# Interface substitutions in a minibinder against an Aspergillaceae kinase domain protein

The target was a protein kinase domain-containing protein from Aspergillaceae.

Target sequence: MSLSGAMDASYNRLFQLEIARALAAQLVLAVEYVHSQGFVHGDLHYGNVLLQLPFDLSQLSEEALYKKYGEPELEAIRRFDGTLLPPNIPSHAVLPIWLGEASDKIKLPEAKILLSDFGEAFSPTKQQRFESHTPLVGRPPEVRFEPHKPLSFPSDIWSLGCSLWNMIGQSSLFEGIFATEDSITCEQVDALGMLPPEWWYKWEGRHSRFTEDGKPTNRDPYRSWEDRFEQDMQQPRQRKGMPLIEPAERNAIFKMLKSMLKFRPENRSTAKQILECEWMVKWALPEYEKIRRI

Starting binder sequence: GIRKYELLTLDGRLVPADVELSDDGEEVRIRVAGLEWVWTRVGPNEYVSPHGIRLTFLSEPRDENSPIVVTQVNDQGEIEIYLLTRA

Folding the sequences together gives this model.
């Protein structure tokens, strides 16, 4: 039996749209607070956004937890000829269990977040940090192309934009399969357009992938920005029978995210400006206000 | 020829992947998510990419149904494991 049949329903990370709105508002507020206190988070990504559960999972028995979310699965990895596996391959793999049902079943009073893992946080007035440990899919492009410049408040804004995409959709905006710096830069150009000239001409990997004017060479474009929206946000909602994102809301989301995902850090919106944008004012913050009154 | 596989992503998605072994068995090509990756042989069942990503056939390269394991050490030092099975 293929793993495809066992895994197709096991992982689904899609929030109801009103939940995604409320969580997004809280995340932007959290980042604005951190920045207002003079700190760069420095390791912002979707994995550091914790959902505060309405109950303590540690108080569930193993039996109750497995009944609600399914039992974990172990699978032995071995060679057909019986020889030893290389050291880089473990003897077993834990198959993912499906916790995505919990995400699409979260109700608005339960939709609270905590920004975590401040181990990389710093005040730029007191020190400079140049290295990023943020995963490549959320890492600001200036880390690659301007390594002599320290991380900054706008560096968090890029990573915040990637996290907001992942909160509204099912997957990362930029594909992480076999990710390398080149593959992520290619994803960024495919979604957002040509790099700034100074970075473009430094990138030796461009020669095999793009013409001088930023068009793919000898390959189809993988996915445009619009294709990514359809595949990651809209079609999954349609398949699950969820309300679709209306054109006005979609356009507001696009405007917000594109203002955060500028290649040049100085061109990115601040967290305060993002809180004042159309999507936040008309959709996200109103949803958050509902849970604040509870 | 091109072998049709499914790749299990780190976040639990099953994604179609095209796998091709060169005629001399010295290269493996994988097309997945609109990107192409190339591995060069370093052992009987073992291949490595220019970026140090390792590919292992669990049976043998000429077995078109062999499961494939791809491992990558991320820049946090953690081992990321991708399992590919014949579609």
């Amino acid at each position: 039996m293929s793993l495809s049949g066992a895994m197709d329903a096991s992982y689904n990370r899609l929030f109801q749209l009103e939940i995604a709105r409320a969580l997004a508002a809280q995340l932007v507020l959290a980042v604005e607070y951190v920045h207002s206190q003079g700190f760069v988070h420095g390791d912002l990504h979707y994995g550091n956004v914790l959902l505060q559960l309405p109950f303590d999972l540690s108080q569930l028995s193993e039996e109750a937890l497995y009944k609600k979310y399914g039992e974990p699965e172990l699978e032995a990895i071995r060679r057909f000829d019986g020889t030893l596996l290389p050291p880089n391959i473990p003897s077993h793999a834990v198959l993912p269990i499906w916790l995505g049902e919990a995400s699409d079943k979260i109700k608005l009073p339960e939709a609270k977040i905590l920004l975590s893992d401040f181990g990389e946080a710093f005040s730029p007035t007191k020190q400079q940090r140049f290295e990023s440990h943020t995963p490549l899919v959320g890492r600001p492009p200036e880390v690659r192309f301007e390594p002599h410049k320290p991380l900054s408040f706008p560096s968090d804004i890029w990573s915040l934009g990637c996290s907001l995409w992942n909160m509204i959709g099912q997957s990362s905006l930029f594909e992480g399969i076999f990710a390398t710096e080149d593959s992520i830069t290619c994803e960024q150009v495919d979604a957002l357009g040509m790099l700034p000239p100074e970075w473009w001409y430094k990138w030796e990997g461009r020669h095999s992938r793009f013409t001088e004017d930023g068009k793919p060479t000898n390959r189809d474009p993988y996915r445009s920005w619009e294709d990514r929206f359809e595949q990651d946000m809209q079609q999954p909602r349609q398949r699950k029978g969820m309300p679709l994102i209306e054109p006005a809301e979609r356009n507001a989301i696009f405007k917000m995210l594109k203002s955060m995902l500028k290649f040049r850090p100085e061109n990115r919106s601040t967290a305060k400006q993002i809180l004042e944008c159309e999507w936040m004012v008309k959709w996200a913050l109103p949803e958050y206000e509902k849970i604040r009154r509870i | 020829g091109i072998r049709k596989y499914e790749l299990l992503t780190l976040d639990g998605r099953l994604v179609p992947a095209d796998v091709e072994l060169s005629d001399d068995g010295e290269e493996v090509r994988i097309r997945v998510a609109g990107l192409e990756w190339v591995w060069t042989r370093v052992g009987p069942n073992e291949y490595v990419s220019p970026h140090g990503i390792r590919l292992t056939f669990l049976s043998e390269p000429r077995d078109e149904n062999s499961p494939i394991v791809v491992t990558q050490v991320n820049d946090q030092g953690e081992i990321e494991i991708y399992l590919l099975t014949r579609a």

All structures and all changes in binding came from computation, not from measurement.

## The binder's sheet and the target loop around F178

The first mutant combined R13->I with Y82->F and was predicted to destabilize the complex relative to its parent, the starting design. In the parent, binder R13 formed a salt bridge with target E175 and lay against S171. Binder Y82 rested on target I177 and F178 and hydrogen-bonded to the backbone of G176 and F178. The mutant could not be placed reliably on the target, but losing the charge, the hydroxyl or both was a plausible cause.

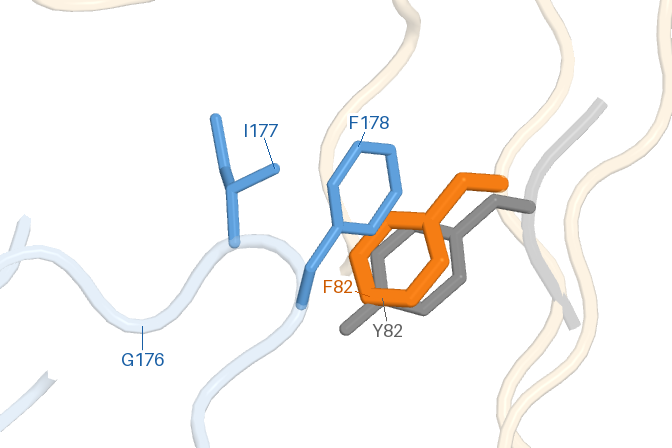
Binder Y82->F beside target G176, I177 and F178, with the old side chain in gray, the new one in orange and target residues in blue. Dashes in these pictures mark polar contacts in a single prediction; the text follows the consensus of the predictions, so the two can differ.

Pairing E46->L with Q72->E was expected to hurt binding greatly. Binder E46 had touched target P86, while binder Q72 had leaned on target F178 and hydrogen-bonded to the backbone of A179. Glutamate lacks the donor group of glutamine and would bring a charge next to an aromatic ring. With no dependable model of the mutant complex, this explanation remained an inference.

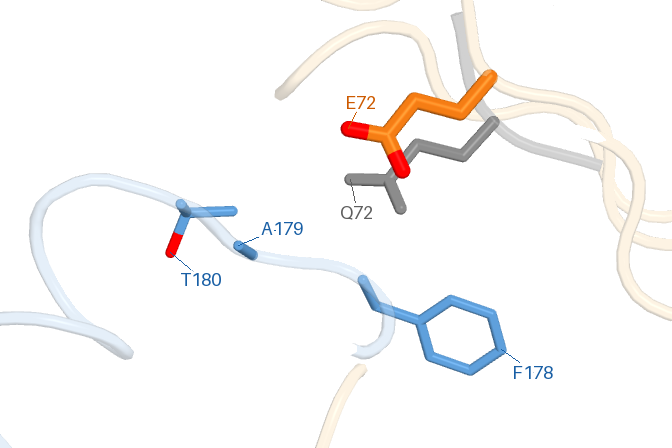
Binder Q72->E with target F178, A179 and T180.

A large destabilization was predicted for T9->Y, R13->K and L58->Q together. Binder T9 had sat against target I177, and binder L58 had only grazed target R78, R79, F80 and L85. The new contacts were uncertain. Tyrosine may have been too bulky beside I177, or lysine may have reproduced the arginine's salt bridge to target E175 poorly.

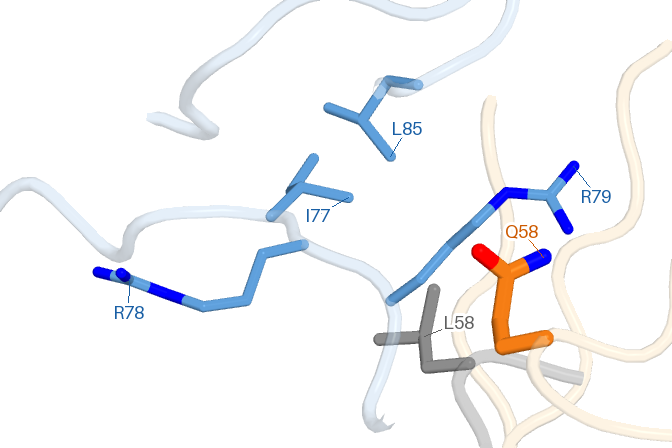
Binder L58->Q near target I77, R78, R79 and L85.

The mutant carrying R13->K and N45->D was expected to hurt binding. Binder N45 had made only marginal contact with target R79, whereas binder R13 had engaged target S171 and E175. Because lysine keeps the positive charge, the reach or hydrogen-bonding geometry of arginine may have mattered. No convincing bound arrangement emerged, however, and the new aspartate could also have contributed.

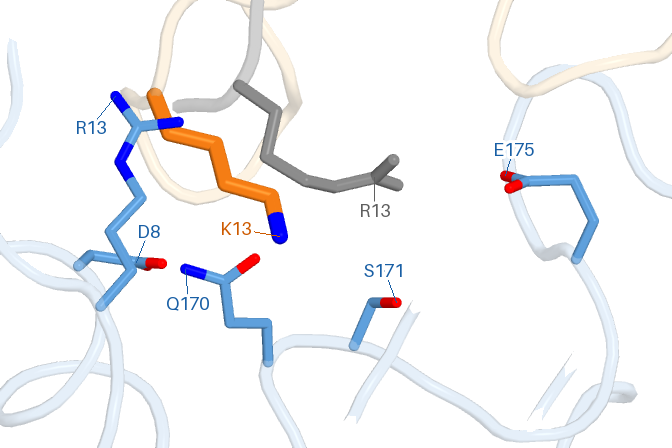
Binder R13->K with target residues including Q170, S171 and E175.

With L7->S and F57->I, the complex was predicted to be much less stable. Binder L7 had covered target I177 and F178, a nonpolar surface that a small, polar serine would probably leave partly exposed. Binder F57 had bonded to target R79 through its backbone, which isoleucine could in principle also do. The mutant's placement was too uncertain to show whether that bond survived.

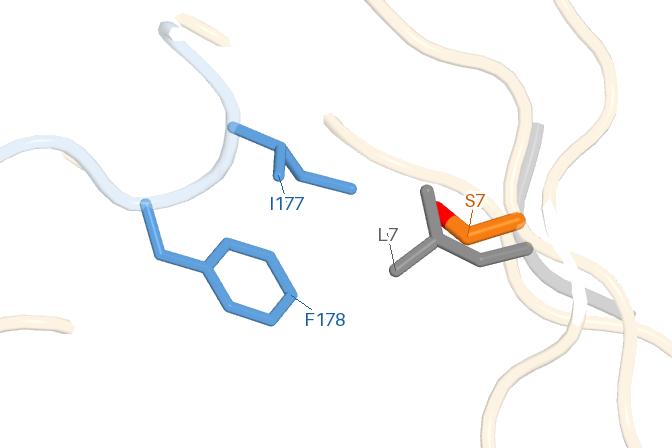
Binder L7->S beside target I177 and F178.

The combination of W37->L, Y82->P and T85->I was predicted to destabilize the complex severely, and it yielded no trustworthy binding mode. Binder W37 had spanned target F178, T180 and S183, while binder T85 had no consistent partner. Leucine offers less surface than tryptophan. Proline removed both the ring and the hydroxyl of binder Y82 and, lacking a backbone NH, may also have disrupted the eighth strand.

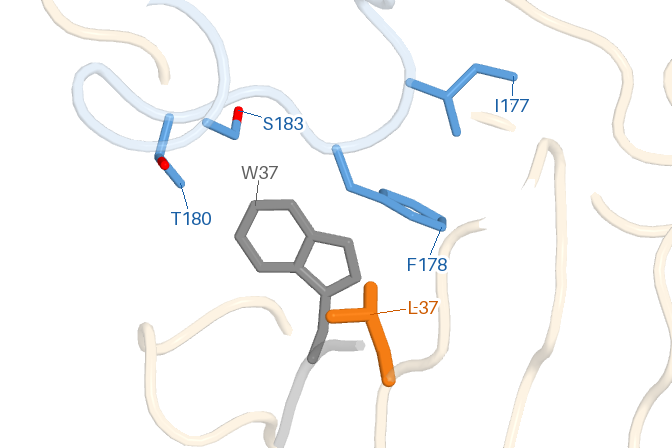
Binder W37->L with target I177, F178, T180 and S183.

Introducing W37->Q with I53->L was expected to hurt considerably. Both original binder residues had pressed against target F178, from the fourth and sixth strands respectively. Glutamine would make the ring's surroundings more polar, and leucine would alter their shape. Either could have loosened the fit, although the mutant's contacts could not be established.

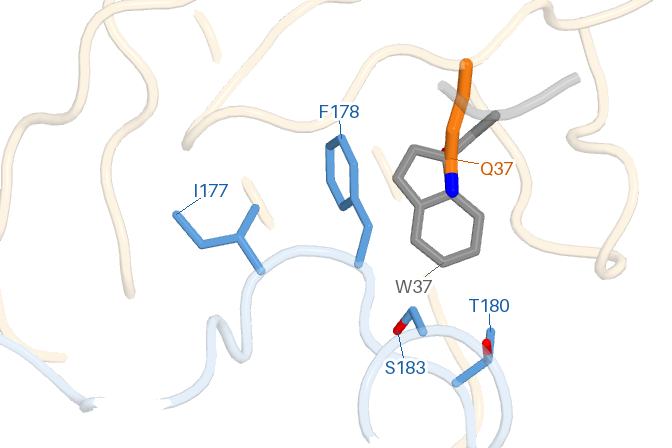
Binder W37->Q with target I177, F178, T180 and S183.

The next mutant, L7->R with G12->A and Q76->N, was predicted to destabilize the complex strongly and had no well-defined bound position. Arginine introduced a charge where binder L7 had met target I177 and F178. Binder Q76 had hydrogen-bonded to the backbone of target H133, which the shorter asparagine might not reach. Binder G12 had no regular target contact, so any effect of alanine there was not explained by the contacts.

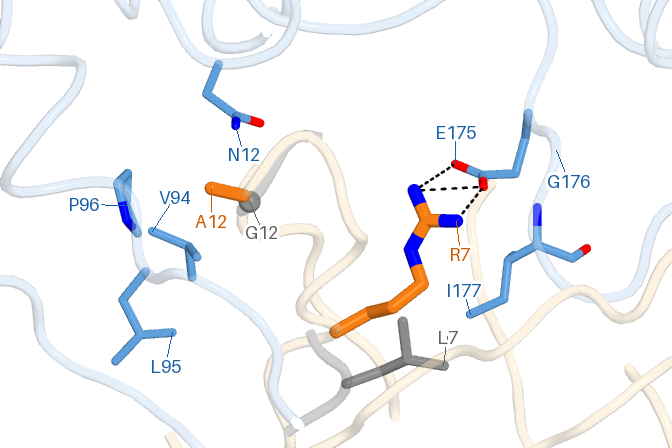
Binder L7->R and G12->A with target residues including N12, E175, G176 and I177.

Together, W37->Q, I53->V and Y82->I were expected to hurt binding badly. Each reduced the size of a binder side chain that had bordered target F178, and isoleucine could not supply the tyrosine's hydrogen bonds to the target backbone. Erosion of the pocket around F178 was a reasonable interpretation, though the mutant gave no reliable complex of its own.

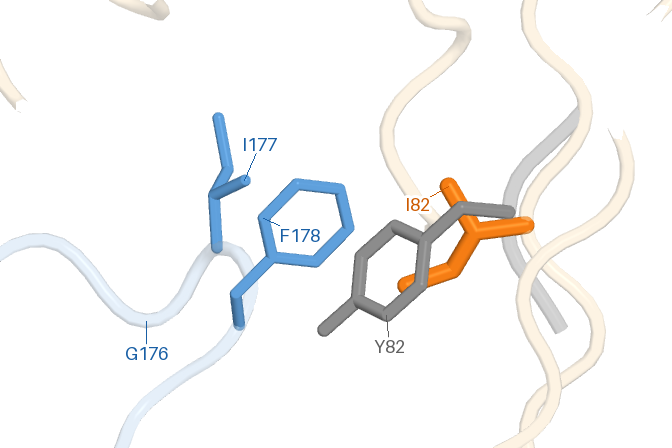
Binder Y82->I, superimposed on the parent's pose, with target G176, I177 and F178.

For L7->Q with I30->V, the prediction was a large loss of stability, with the binding geometry left unresolved. Binder I30 had made no lasting contact with the target, although shortening it might have affected the fold. Serine, arginine and glutamine at binder position 7 had now all accompanied large losses. This suggested that target I177 and F178 needed a nonpolar partner there, but none of these substitutions had been made alone.

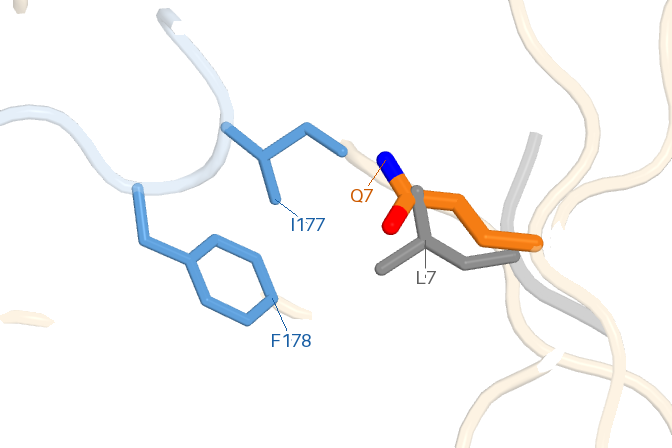
Binder L7->Q, overlaid on the parent's pose, with target I177 and F178.

The substitutions F57->L, L58->V and V70->L were predicted to destabilize the complex greatly. Binder F57 and L58 had lain near target R79, and binder V70 had abutted target F178. Since all three remained hydrophobic, shape was the likelier problem, perhaps crowding of F178 by the larger leucine. No credible bound model was available to check this, and the starting design remained the parent.

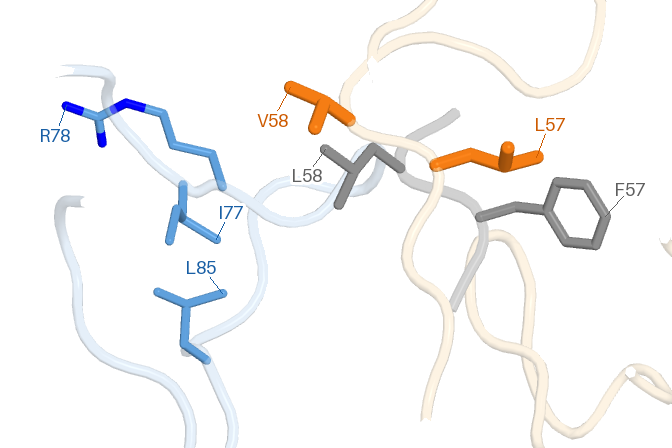
Binder F57->L and L58->V near target I77, R78 and L85.

## The surface around target S171, E175 and I177

The mutant bearing T9->N and D11->N was predicted to stabilize the complex greatly. Binder N9 kept the threonine's contact with target I177 and added a hydrogen bond to target E175. Binder N11 settled against target S171, which the aspartate had only brushed. Neutral amides plausibly suited this region because they can donate hydrogen bonds without repelling E175, although the share of each substitution was unknown.

Elsewhere, binder D75 gained contact with target L136, and binder R13 left target S171 and came near the similarly charged target R223. Contacts of binder A33 with target E175 and of binder W37 with target T180 were lost. This mutant became the parent, carrying both asparagines forward.

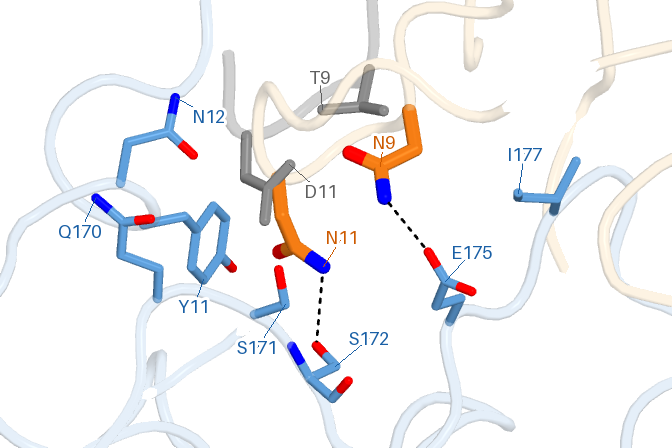
Binder T9->N and D11->N with target residues including S171, S172, E175 and I177.

Adding V32->Y and E46->M to the new parent was expected to hurt substantially. Binder V32 had fitted against target I177 and F178, where a tyrosine ring may have been too large, and binder E46 had met target P86. The mutant could not be positioned with any certainty, and the two effects could not be separated.

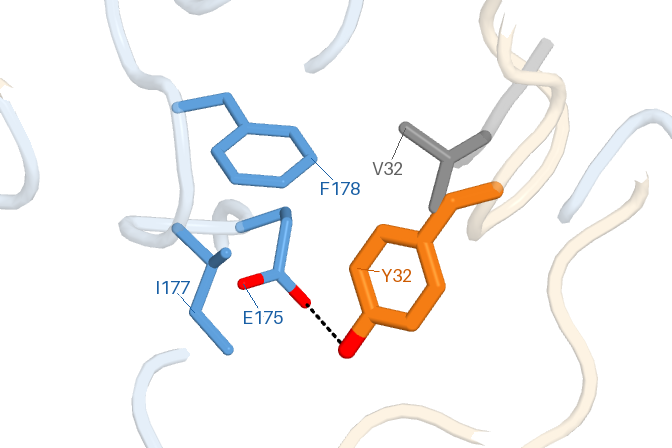
Binder V32->Y beside target E175, I177 and F178.

## The flanks near target Y222 and F80

A mutant with R13->E, F57->E and L58->R was predicted to destabilize the complex sharply. In the parent, binder R13 paired with target E175 and hydrogen-bonded to target Y222, despite the nearby R223. Glutamate might have suited R223 but would probably have repelled E175. Binder F57 had only skimmed target R79, and binder L58 had shared a main-chain hydrogen bond with target F80. What replaced these interactions could not be determined.

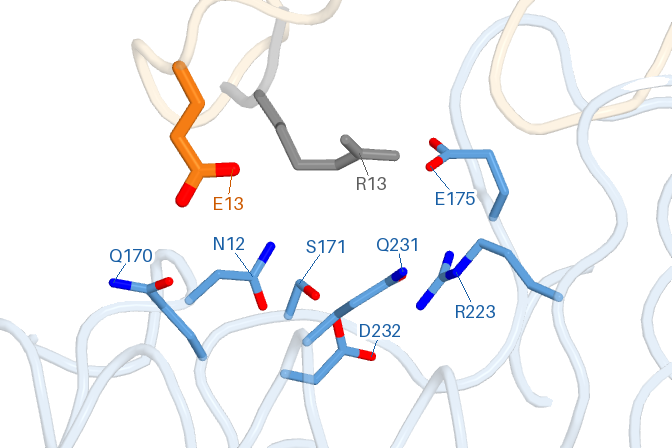
Binder R13->E with target residues including S171, E175, R223 and D232.

Combining G34->L, I53->Y and L83->V was expected to hurt a great deal and left the bound orientation unclear. The backbone of binder G34 had hydrogen-bonded to target R219, possibly from a loop conformation that leucine adopts less easily. Tyrosine in place of binder I53 may have crowded target F178, while binder L83 had no persistent target contact. The parent was retained.

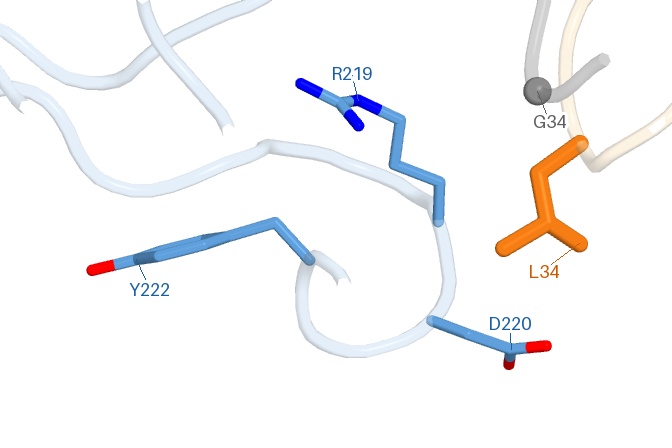
Binder G34->L near target R219, D220 and Y222.

The set H51->Q, L58->E and V70->A was predicted to stabilize the complex and was kept. Binder Q51 only grazed target T180, where the histidine had rested, and binder E58 lost the main-chain bond to target F80 without finding a regular partner. Binder A70 still met target F178. Contacts of binder N45, E46 and R54 with target R79, P86 and N88, respectively, also disappeared.

These changes did not explain the gain. Alanine may have given F178 more room, which would agree with the loss predicted for the mutant containing V70->L, but neither substitution was examined in isolation.

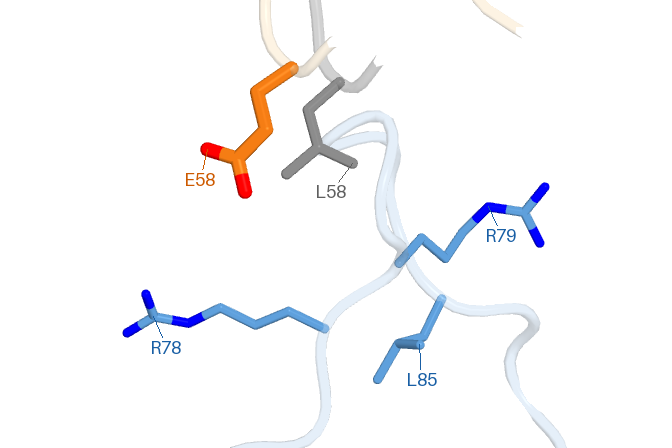
Binder L58->E near target R78, R79 and L85.

## The interface as a whole

The best design carried T9->N, D11->N, H51->Q, L58->E and V70->A. It was predicted to form a much more stable complex than the starting design, and its interface was modelled with confidence.

Final binder sequence: GIRKYELLNLNGRLVPADVELSDDGEEVRIRVAGLEWVWTRVGPNEYVSPQGIRLTFESEPRDENSPIVATQVNDQGEIEIYLLTRA

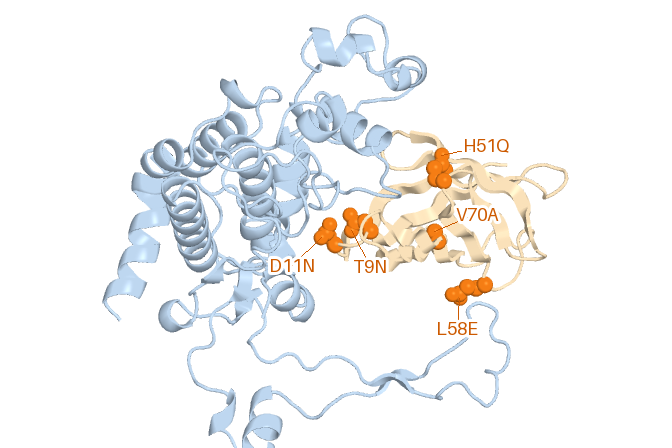
The whole final complex, with the target in pale blue, the binder in pale orange and side chains that differ from the start as orange spheres.

The predictions favored a close-fitting nonpolar surface around target I177 and F178. Binder L7, V32 and Y82 contacted both, V15 met I177, and W37, W39, I53, A70 and Q72 surrounded F178. The preferred pattern was aliphatic at binder positions 7, 32 and 53, aromatic at 37 and small at 70. Tyrosine at 82 and glutamine at 72 added hydrogen bonds to the backbone of the same target loop.

Beside this patch, the predictions favored neutral amides at binder positions 9 and 11 and arginine at 13. In the final model, binder N9 and R13 engaged target E175, while binder N11 touched target S171, hydrogen-bonded to S172 and used its backbone to bond to the target's own R13. Further out, binder G34, D75 and Q76 made polar links to target R219, R139 and H133, respectively. Binder L35 lay against target S183, C186 and R209, and binder T56 and V69 against target F80.

Because every mutant carried several substitutions, the rules for single positions remained inferences. Within that limit, the predictions favored avoiding polar residues at binder positions 7 and 37, larger side chains at 9, 32, 34, 53 and 70, a negative charge at 72, and replacement of binder R13 or Y82.